The antibody Fv covered a mostly helical, arginine-rich face of a ribbon-helix-helix domain-containing protein from Hyphomicrobiales, including the short loop that links two of its helices. All structures and binding effects described here came from calculation rather than experiment.

Target: MTIRKRSVSIAGHRTSFSLEDPFLEELKNLADRRGVSFAALVRTIDAKRPPDTNLSSALRLTVLDDLKARCNAATENATSVPGDAPSQPSGSRSGTSPSS

Starting Fv: VH: QVQLVESGGGVVQPGRSLRLSCAASGFTFSKYAMHWVRQAPGKGLEWVAVMDSDGSFKDYVDSVKGRFTISRDNSKNTLYLQMNRLRAEDTAVYYCARGTNEYDSDYDDYVTGGMDVWGQGTTVTVSS VL: DIQMTQSPSSLSASVGDRVTITCRASQGFDDGLGWYQQKPGKAPKRLIYAASNLASGVPSRFSGSGSGTEFTLTISSVQPEDFVTYYCLQSLGDLSTFGGGTKVEIK

Co-folded model of the target and the binder:
């Protein structure tokens, strides 16, 4: 995989980072799921990152955290227990069952 | 024909719970982030919570963290807000709203669209 | 947290006037700023998204501008139905914040 330098422009402010294409694709998918632009997502991550974490690293860690959260949500949705009929609206959680 | 309809509001005593529902129709619910927004009587709009399109991300305004839980069931096209330990200051009309991004031909990319579809709201009154 | 300061809190205008409403953010952004109209007893309606994009079905007398920390909604010629309340909204994907609102009143 090739790391590539990238930038986004937000209100005349350029923000630069370096990412491999698969991380970039995941961040664009994440932005779409949240209903925001890619630039808005990058700015939010930049504003909240710890001082000792550069932006490119913060972006990769965001992809990792997103994939973990989506994996956990998919596992919870795939599990079932006979007689378990929770009334919770979405993403209902079962205390038992094999994961997919 | 895109529509959001909230339900589940009512009058409750402080410390009690309510669950709000938002039924979505006329669009692919599972493709959109969803929000709850409230408005106290005679006051402005206050954002409450967001959930992304697949339910993997959620966040809340500080005043409701630990008390309110946003959830969704994409198979039922429904968004929920579980409100526990209700307080008088939670009295408001509660709206659900669809979050979106929009294509902008000048950027040749998507921009943040905000909340493009709103329900009519459901009223929650917390009083003794 | 981003604080949104919307001004004025109210203003008076006559039909046909140009009206300008300002929203100021405590931190710079521009992509996530929207403008919403709310008639009494009704849900909000999106007017502007991403600072300057007119939403579908919104009359062309409405326009948005600004970047960074200062944004404006302009109504070029106020019509009788425009004497209602307006809100800005900052959307960043995790936290969203409304301005305090501006009530536009008939003079």
């Amino acid at each position: 995989m090739t790391i590539r330098k990238r930038s986004v422009s937000i209100a005349g402010h350029r923000t630069s980072f370096s990412l491999e294409d698969p991380f970039l694709e995941e961040l664009k998918n994440l932005a779409d799921r949240r209903g925001v632009s890619f630039a808005a997502l990058v700015r939010t991550i930049d504003a909240k990152r710890p001082p000792d974490t550069n932006l490119s690293s913060a972006l990769r860690l965001t992809v990792l955290d997103d994939l973990k959260a989506r994996c956990n949500a998919a596992t919870e949705n795939a599990t079932s227990v006979p007689g378990d009929a929770p009334s919770q609206p979405s993403g209902s959680r079962s205390g038992t069952s094999p994961s997919s | 024909q895109v529509q959001l309809v909230e339900s589940g509001g009512g009058v409750v005593q402080p410390g009690r719970s309510l669950r709000l529902s938002c039924a979505a129709s006329g669009f692919t619910f599972s493709k959109y982030a969803m929000h709850w927004v409230r408005q106290a009587p005679g006051k402005g709009l206050e954002w409450v919570a967001v959930m992304d399109s697949d339910g993997s991300f959620k966040d809340y305004v500080d005043s409701v963290k630990g008390r309110f839980t946003i959830s969704r069931d994409n198979s039922k096209n429904t968004l929920y807000l579980q409100m526990n330990r209700l307080r008088a200051e939670d009295t408001a009309v509660y709206y659900c709203a669809r979050g979106t991004n929009e294509y902008d031909s000048d950027y040749d990319d998507y921009v943040t669209g905000g909340m493009d579809v709103w329900g009519q709201g459901t009223t929650v009154t917390v009083s003794s | 947290d981003i604080q949104m300061t919307q001004s004025p809190s109210s203003l008076s205008a006559s039909v046909g006037d140009r009206v300008t409403i300002t929203c100021r953010a405590s931190q710079g952004f521009d992509d996530g700023l929207g403008w919403y109209q709310q008639k009494p007893g009704k849900a909000p309606k999106r007017l502007i998204y991403a600072a300057s994009n007119l939403a579908s079905g919104v009359p062309s007398r409405f326009s948005g501008s600004g970047s960074g920390t200062e944004f404006t909604l302009t109504i070029s010629s106020v019509q009788p139905e425009d004497f209602v309340t307006y809100y800005c909204l900052q959307s960043l994907g995790d936290l969203s914040t409304f301005g305090g609102g501006t009530k536009v009143e008939i003079k």

Residues are numbered sequentially along each chain. HC and LC mark the antibody's heavy and light chains, and residues without a chain label belong to the target. Initially, HC CDR2 lay against Arg33, Arg34 and Arg70, HC CDR3 followed the Gly35–Ser37 loop, and the LC reached Arg43, Thr44 and Lys48. Each step was compared with the reference, the best design up to that point.

## Step 1: HC 54 and 112

Threonine in place of HC Asp54, with glycine in place of HC Thr112, was predicted to impair binding. The aspartate had formed salt bridges with Arg33 and Arg70, while HC Thr112 had rested on Val36 and hydrogen-bonded to the Ser37 backbone. The variant could not be docked reliably, and either loss might have been responsible.

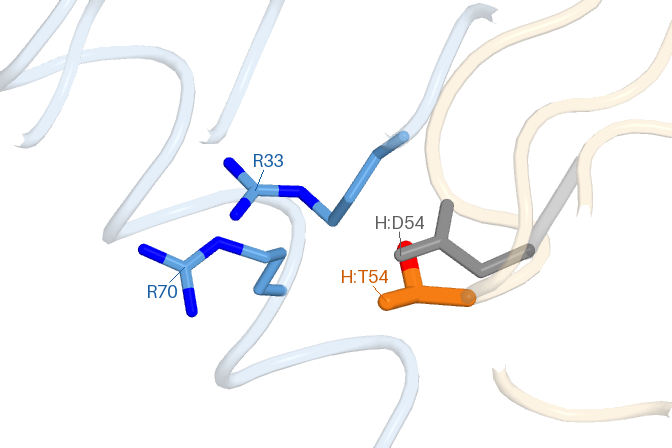
Threonine in place of HC Asp54 near Arg33 and Arg70, with the old side chain gray, the new one orange and target residues blue. Each close-up shows one of several predicted models, with close polar atoms joined by dashes; a bond that most other predictions lack is treated as absent in the text.

## Step 2: HC 33 and 113

Proline in place of HC Ala33, with aspartate in place of HC Gly113, was strongly disfavored by the calculation. The alanine had sat against Arg34, and the glycine had grazed Gly35. No dependable binding mode emerged. Proline constrains the backbone and aspartate adds charge and bulk, but their effects could not be separated.

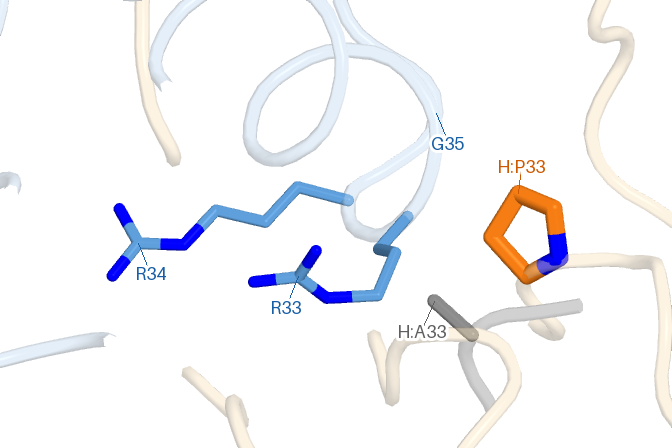
Proline in place of HC Ala33, with Arg33, Arg34 and Gly35.

## Step 3: LC 92

Histidine in place of LC Leu92 gave a poorer predicted binder. The leucine had hydrogen-bonded to Thr44 through its backbone, which histidine could also do in principle. With the variant's placement uncertain, the contacts offered no explanation.

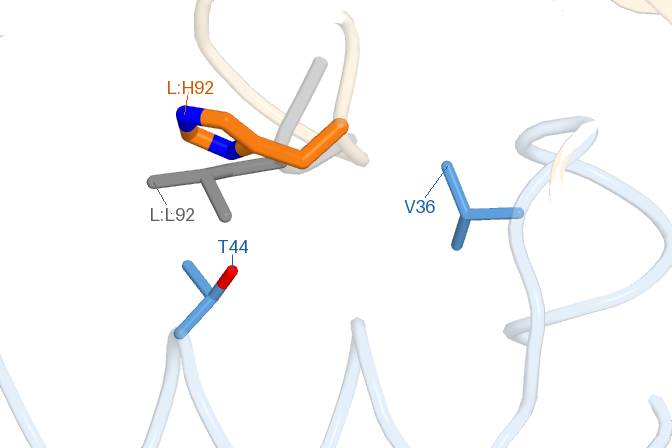
Histidine in place of LC Leu92, with Val36 and Thr44.

## Step 4: HC 33

Tyrosine in place of HC Ala33 was predicted to be highly deleterious. No trustworthy complex was obtained. The space against Arg34 that held a methyl group was probably too tight for an aromatic ring.

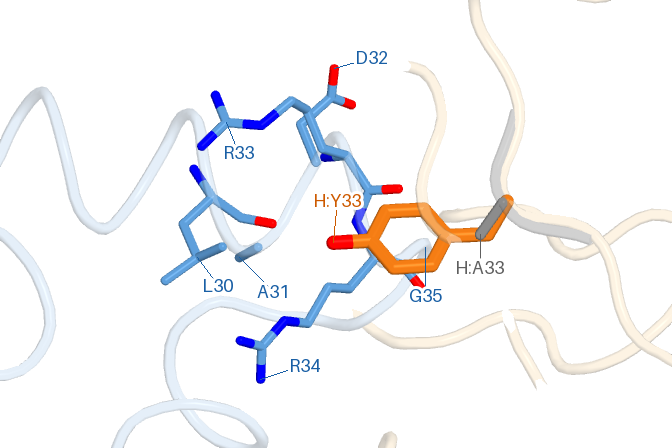
Tyrosine in place of HC Ala33, overlaid on the reference pose beside target residues Leu30 to Gly35.

## Step 5: HC 57 and 107

Tryptophan in place of HC Phe57, with isoleucine in place of HC Tyr107, was predicted to improve binding. Tryptophan kept the contact with Arg34, offering it a broader ring, while neither residue at HC 107 engaged the target consistently. The Fv also repositioned, bringing LC Phe29 against Ile10 and Ala40. Neither mutation could be credited alone, and both entered the reference.

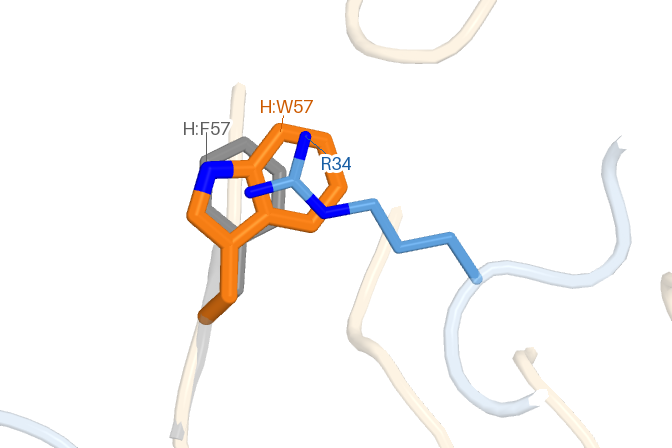
Tryptophan in place of HC Phe57 beside Arg34.

## Step 6: HC 111 and LC 29

The calculation disfavored threonine in place of HC Val111 combined with tyrosine in place of LC Phe29. HC 111 only brushed Ser37 in either form. The phenylalanine had contacted Ile10, Ala40 and Arg43, whereas tyrosine retained just Arg43 in an altered pose. Its hydroxyl may have suited that nonpolar patch poorly, though the mutation was not tested alone.

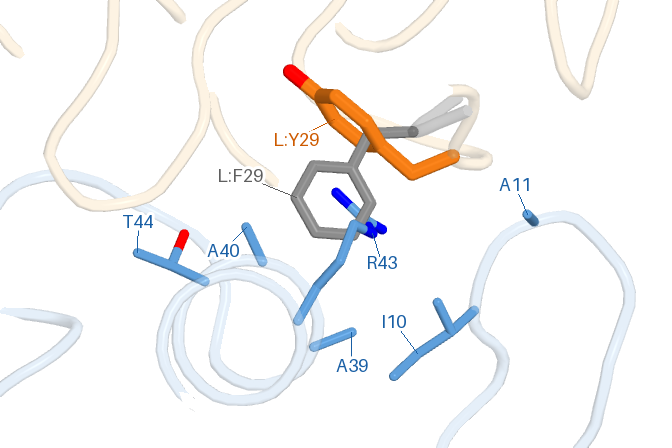
Tyrosine in place of LC Phe29, with Ile10, Ala40, Arg43 and neighboring target residues.

## Step 7: HC 110

Valine in place of HC Tyr110 was predicted to be neutral, and the reference stood. Both residues made only glancing contact with Ser37, so the ring apparently contributed little.

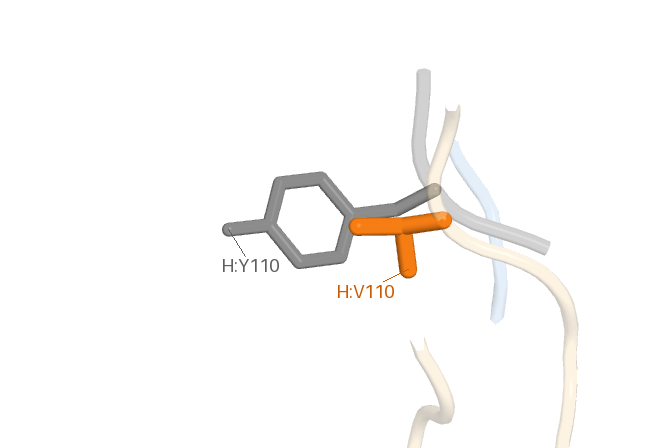
Valine in place of HC Tyr110, with no target residue near enough to be drawn.

## Step 8: HC 56

Threonine in place of HC Ser56 was predicted to stabilize the complex and was carried forward. Serine had leaned on Ala69 and Arg70; threonine touched them more lightly and also brushed Asp66, Ala73 and Pro89. The added methyl may have spread contact along this helix or steadied the CDR, but such faint contacts left the cause unclear.

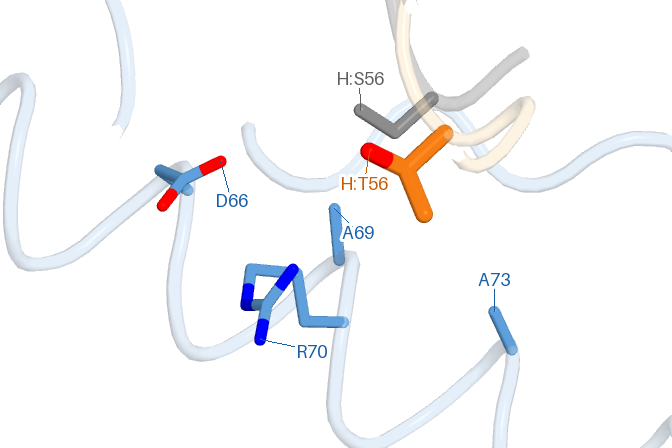
Threonine in place of HC Ser56, with Asp66, Ala69, Arg70 and Ala73.

## Step 9: HC 112

Alanine in place of HC Thr112 made a far poorer predicted binder, with no reliable docking. Alanine lacks both the branch that could cover Val36 and the hydroxyl suited to bonding with the Ser37 backbone. This suggested that the threonine anchored HC CDR3, and that its removal had mattered in step 1 too.

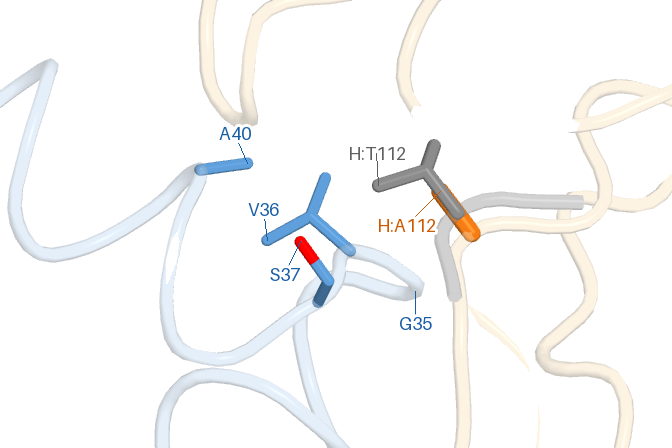
Alanine in place of HC Thr112, overlaid on the reference pose with Gly35, Val36, Ser37 and Ala40.

## Step 10: HC 113

Phenylalanine in place of HC Gly113 was predicted to impair binding severely. The glycine had just skimmed Gly35, and the variant found no convincing placement. A large ring probably crowded the target loop or distorted the CDR next to HC Thr112.

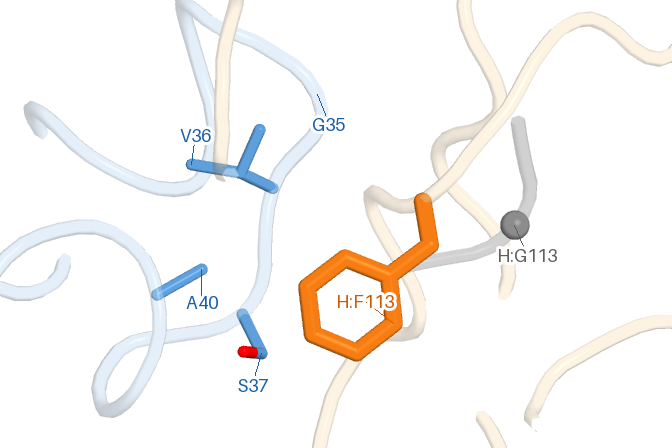
Phenylalanine in place of HC Gly113, overlaid on the reference pose with Gly35, Val36, Ser37 and Ala40.

## Step 11: HC 57

Lysine in place of HC Trp57 left predicted binding about the same, so tryptophan stayed. The lysine met Leu30 instead of Arg34 as the Fv resettled. HC Val50 now contacted Arg34, HC Asp52 formed a salt bridge with it, and HC Asp54 pressed against Arg33. These gains plausibly offset the lost ring.

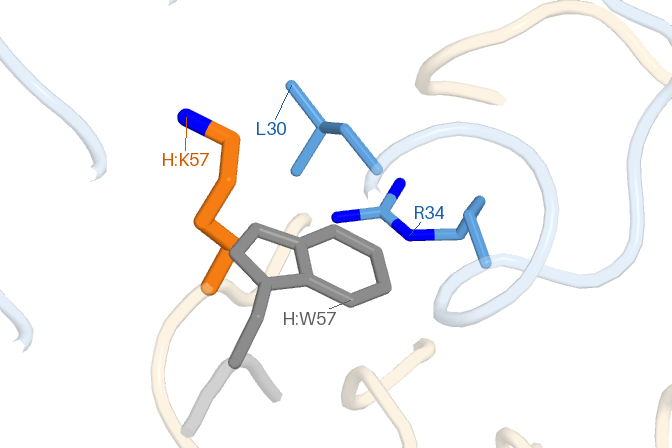
Lysine in place of HC Trp57, with Leu30 and Arg34.

## Step 12: HC 111 and LC 92

Phenylalanine in place of HC Val111, together with histidine in place of LC Leu92, was predicted to destabilize the complex greatly. HC 111 still only grazed Ser37. The leucine's contact with Arg43 gave way to a backbone hydrogen bond from histidine to Thr44. As the Fv moved, HC Ser53 lost its packing against Arg33 and LC Gln27 its hydrogen bond to Arg43. Histidine had already been disfavored alone, but phenylalanine may have added to the penalty.

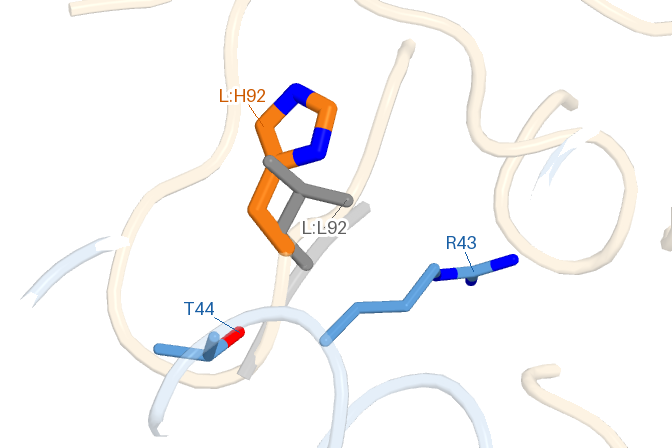
Histidine in place of LC Leu92, with Arg43 and Thr44.

## Step 13: LC 31 and 92

Asparagine in place of LC Asp31, with isoleucine in place of LC Leu92, was predicted to be deleterious. The aspartate's hydrogen bond to Ser37 disappeared, and isoleucine merely brushed Thr44 where leucine had lain against Arg43. In the displaced pose, LC Gln27 lost its bond to Arg43 and LC Asp94 its packing against Thr44. Either a weaker hydrogen-bond acceptor or a differently branched side chain could have been the cause.

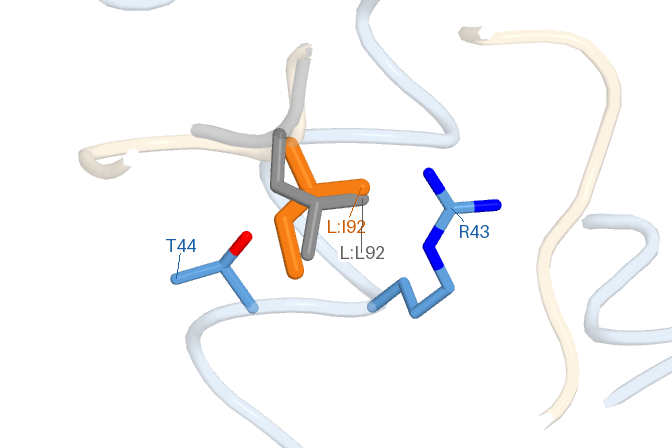
Isoleucine in place of LC Leu92, with Arg43 and Thr44.

## Step 14: HC 111

With leucine in place of HC Val111, predicted binding was essentially unchanged, and valine was retained. The marginal contact with Ser37 persisted. LC Gln27 again lost its hydrogen bond to Arg43, which suggested that this bond was dispensable.

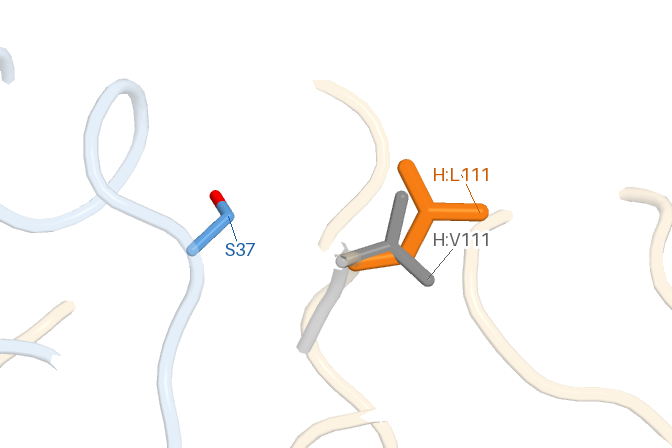
Leucine in place of HC Val111 near Ser37.

## Step 15: HC 54

Tyrosine in place of HC Asp54 was favored by the calculation and joined the reference. Salt bridges with Arg33 and Arg70 were exchanged for packing against the same two residues. Arginine offers an aromatic ring both a flat guanidinium group and an aliphatic stem, and here that may have outweighed charge pairing, which competes with water.

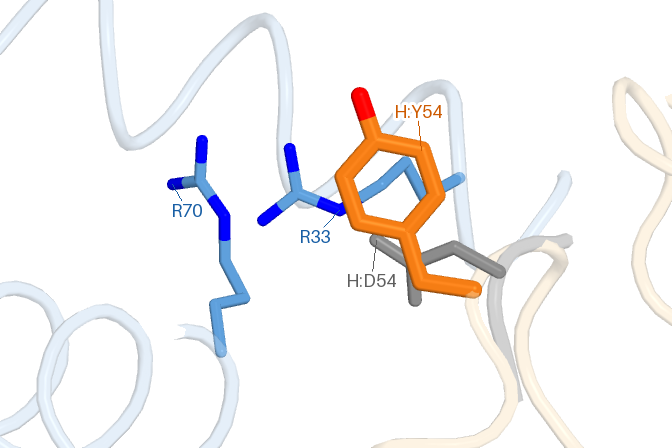
Tyrosine in place of HC Asp54, with Arg33 and Arg70.

## Step 16: HC 33

Glutamate in place of HC Ala33 was predicted to weaken binding sharply. Although its charge complemented Arg34, the complex could not be modelled with confidence. Alongside the proline and tyrosine variants, this pointed to a site with little room for more than alanine.

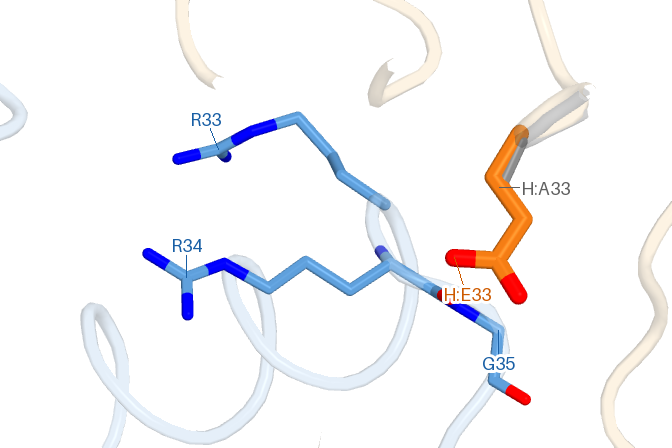
Glutamate in place of HC Ala33, overlaid on the reference pose with Arg33, Arg34 and Gly35.

## Step 17: HC 101 and 113

Leucine in place of HC Asn101, with alanine in place of HC Gly113, gave a better predicted binder, and both were kept. Leucine gave up the hydrogen bond to Asp32 but lay against Asp32, Gly35 and Val36, plausibly a good nonpolar cover for the loop. The alanine made no lasting target contact. The Fv shifted, separating HC Tyr54 from Arg33 and breaking the bond from LC Gln27 to Arg43. Each mutation's share remained unresolved.

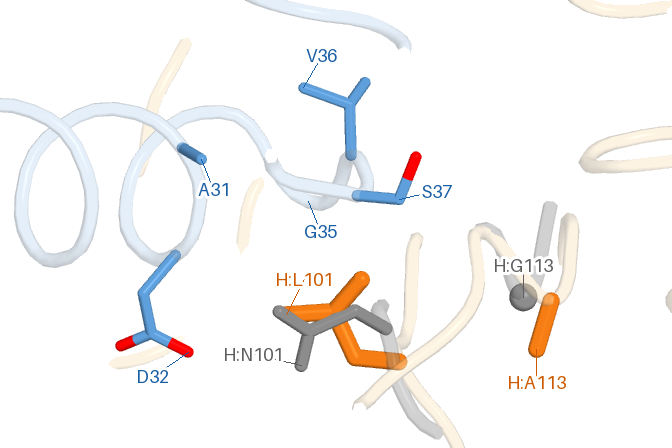
Leucine in place of HC Asn101 and alanine in place of HC Gly113, with Ala31, Asp32, Gly35, Val36 and Ser37.

## What the target wants

Step 17 produced the best design overall, a far better predicted binder than the start, with a confidently modelled interface. It carried HC Tyr54, Thr56, Trp57, Leu101, Ile107 and Ala113, and an unchanged LC.

Final Fv: VH: QVQLVESGGGVVQPGRSLRLSCAASGFTFSKYAMHWVRQAPGKGLEWVAVMDSYGTWKDYVDSVKGRFTISRDNSKNTLYLQMNRLRAEDTAVYYCARGTLEYDSDIDDYVTAGMDVWGQGTTVTVSS VL: DIQMTQSPSSLSASVGDRVTITCRASQGFDDGLGWYQQKPGKAPKRLIYAASNLASGVPSRFSGSGSGTEFTLTISSVQPEDFVTYYCLQSLGDLSTFGGGTKVEIK

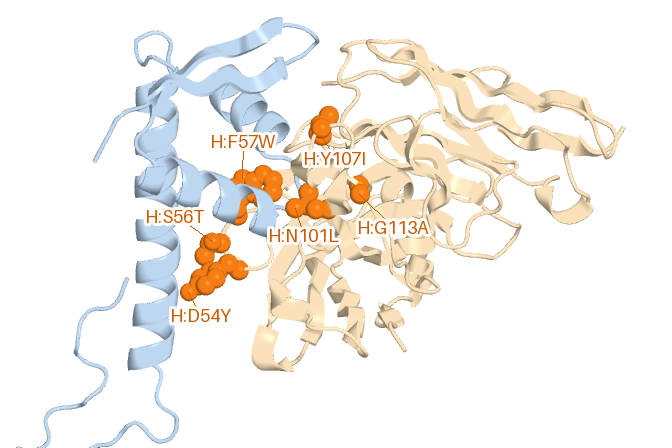
The final complex, with the target pale blue, the binder pale orange and the side chains that differ from the start as orange spheres.

The predictions favored packing against the target's arginines: tyrosine at HC 54 against Arg70, with threonine nearby at HC 56, and a small alanine at HC 33 against Arg34. Tryptophan at HC 57 also covered Arg34, although lysine did about as well. HC Asp52 and HC Ser53 held Arg33 in the final model. Along the Gly35–Ser37 loop, the calculation favored threonine at HC 112 and, as a pair, leucine at HC 101 with a small residue at HC 113.

On the LC, it favored keeping Leu92, whose backbone bonded to Arg43 and Thr44, and, on evidence from paired mutations only, LC Phe29 against Arg43 and LC Asp31 at Ser37. LC Asp94 and HC Asp59 formed salt bridges with Lys48 but were never varied. Aliphatic swaps at HC 110 and 111 made little predicted difference. The changes to avoid, by these predictions, were enlarging HC 33, putting bulk at HC 113, trimming HC Thr112 and placing histidine at LC 92.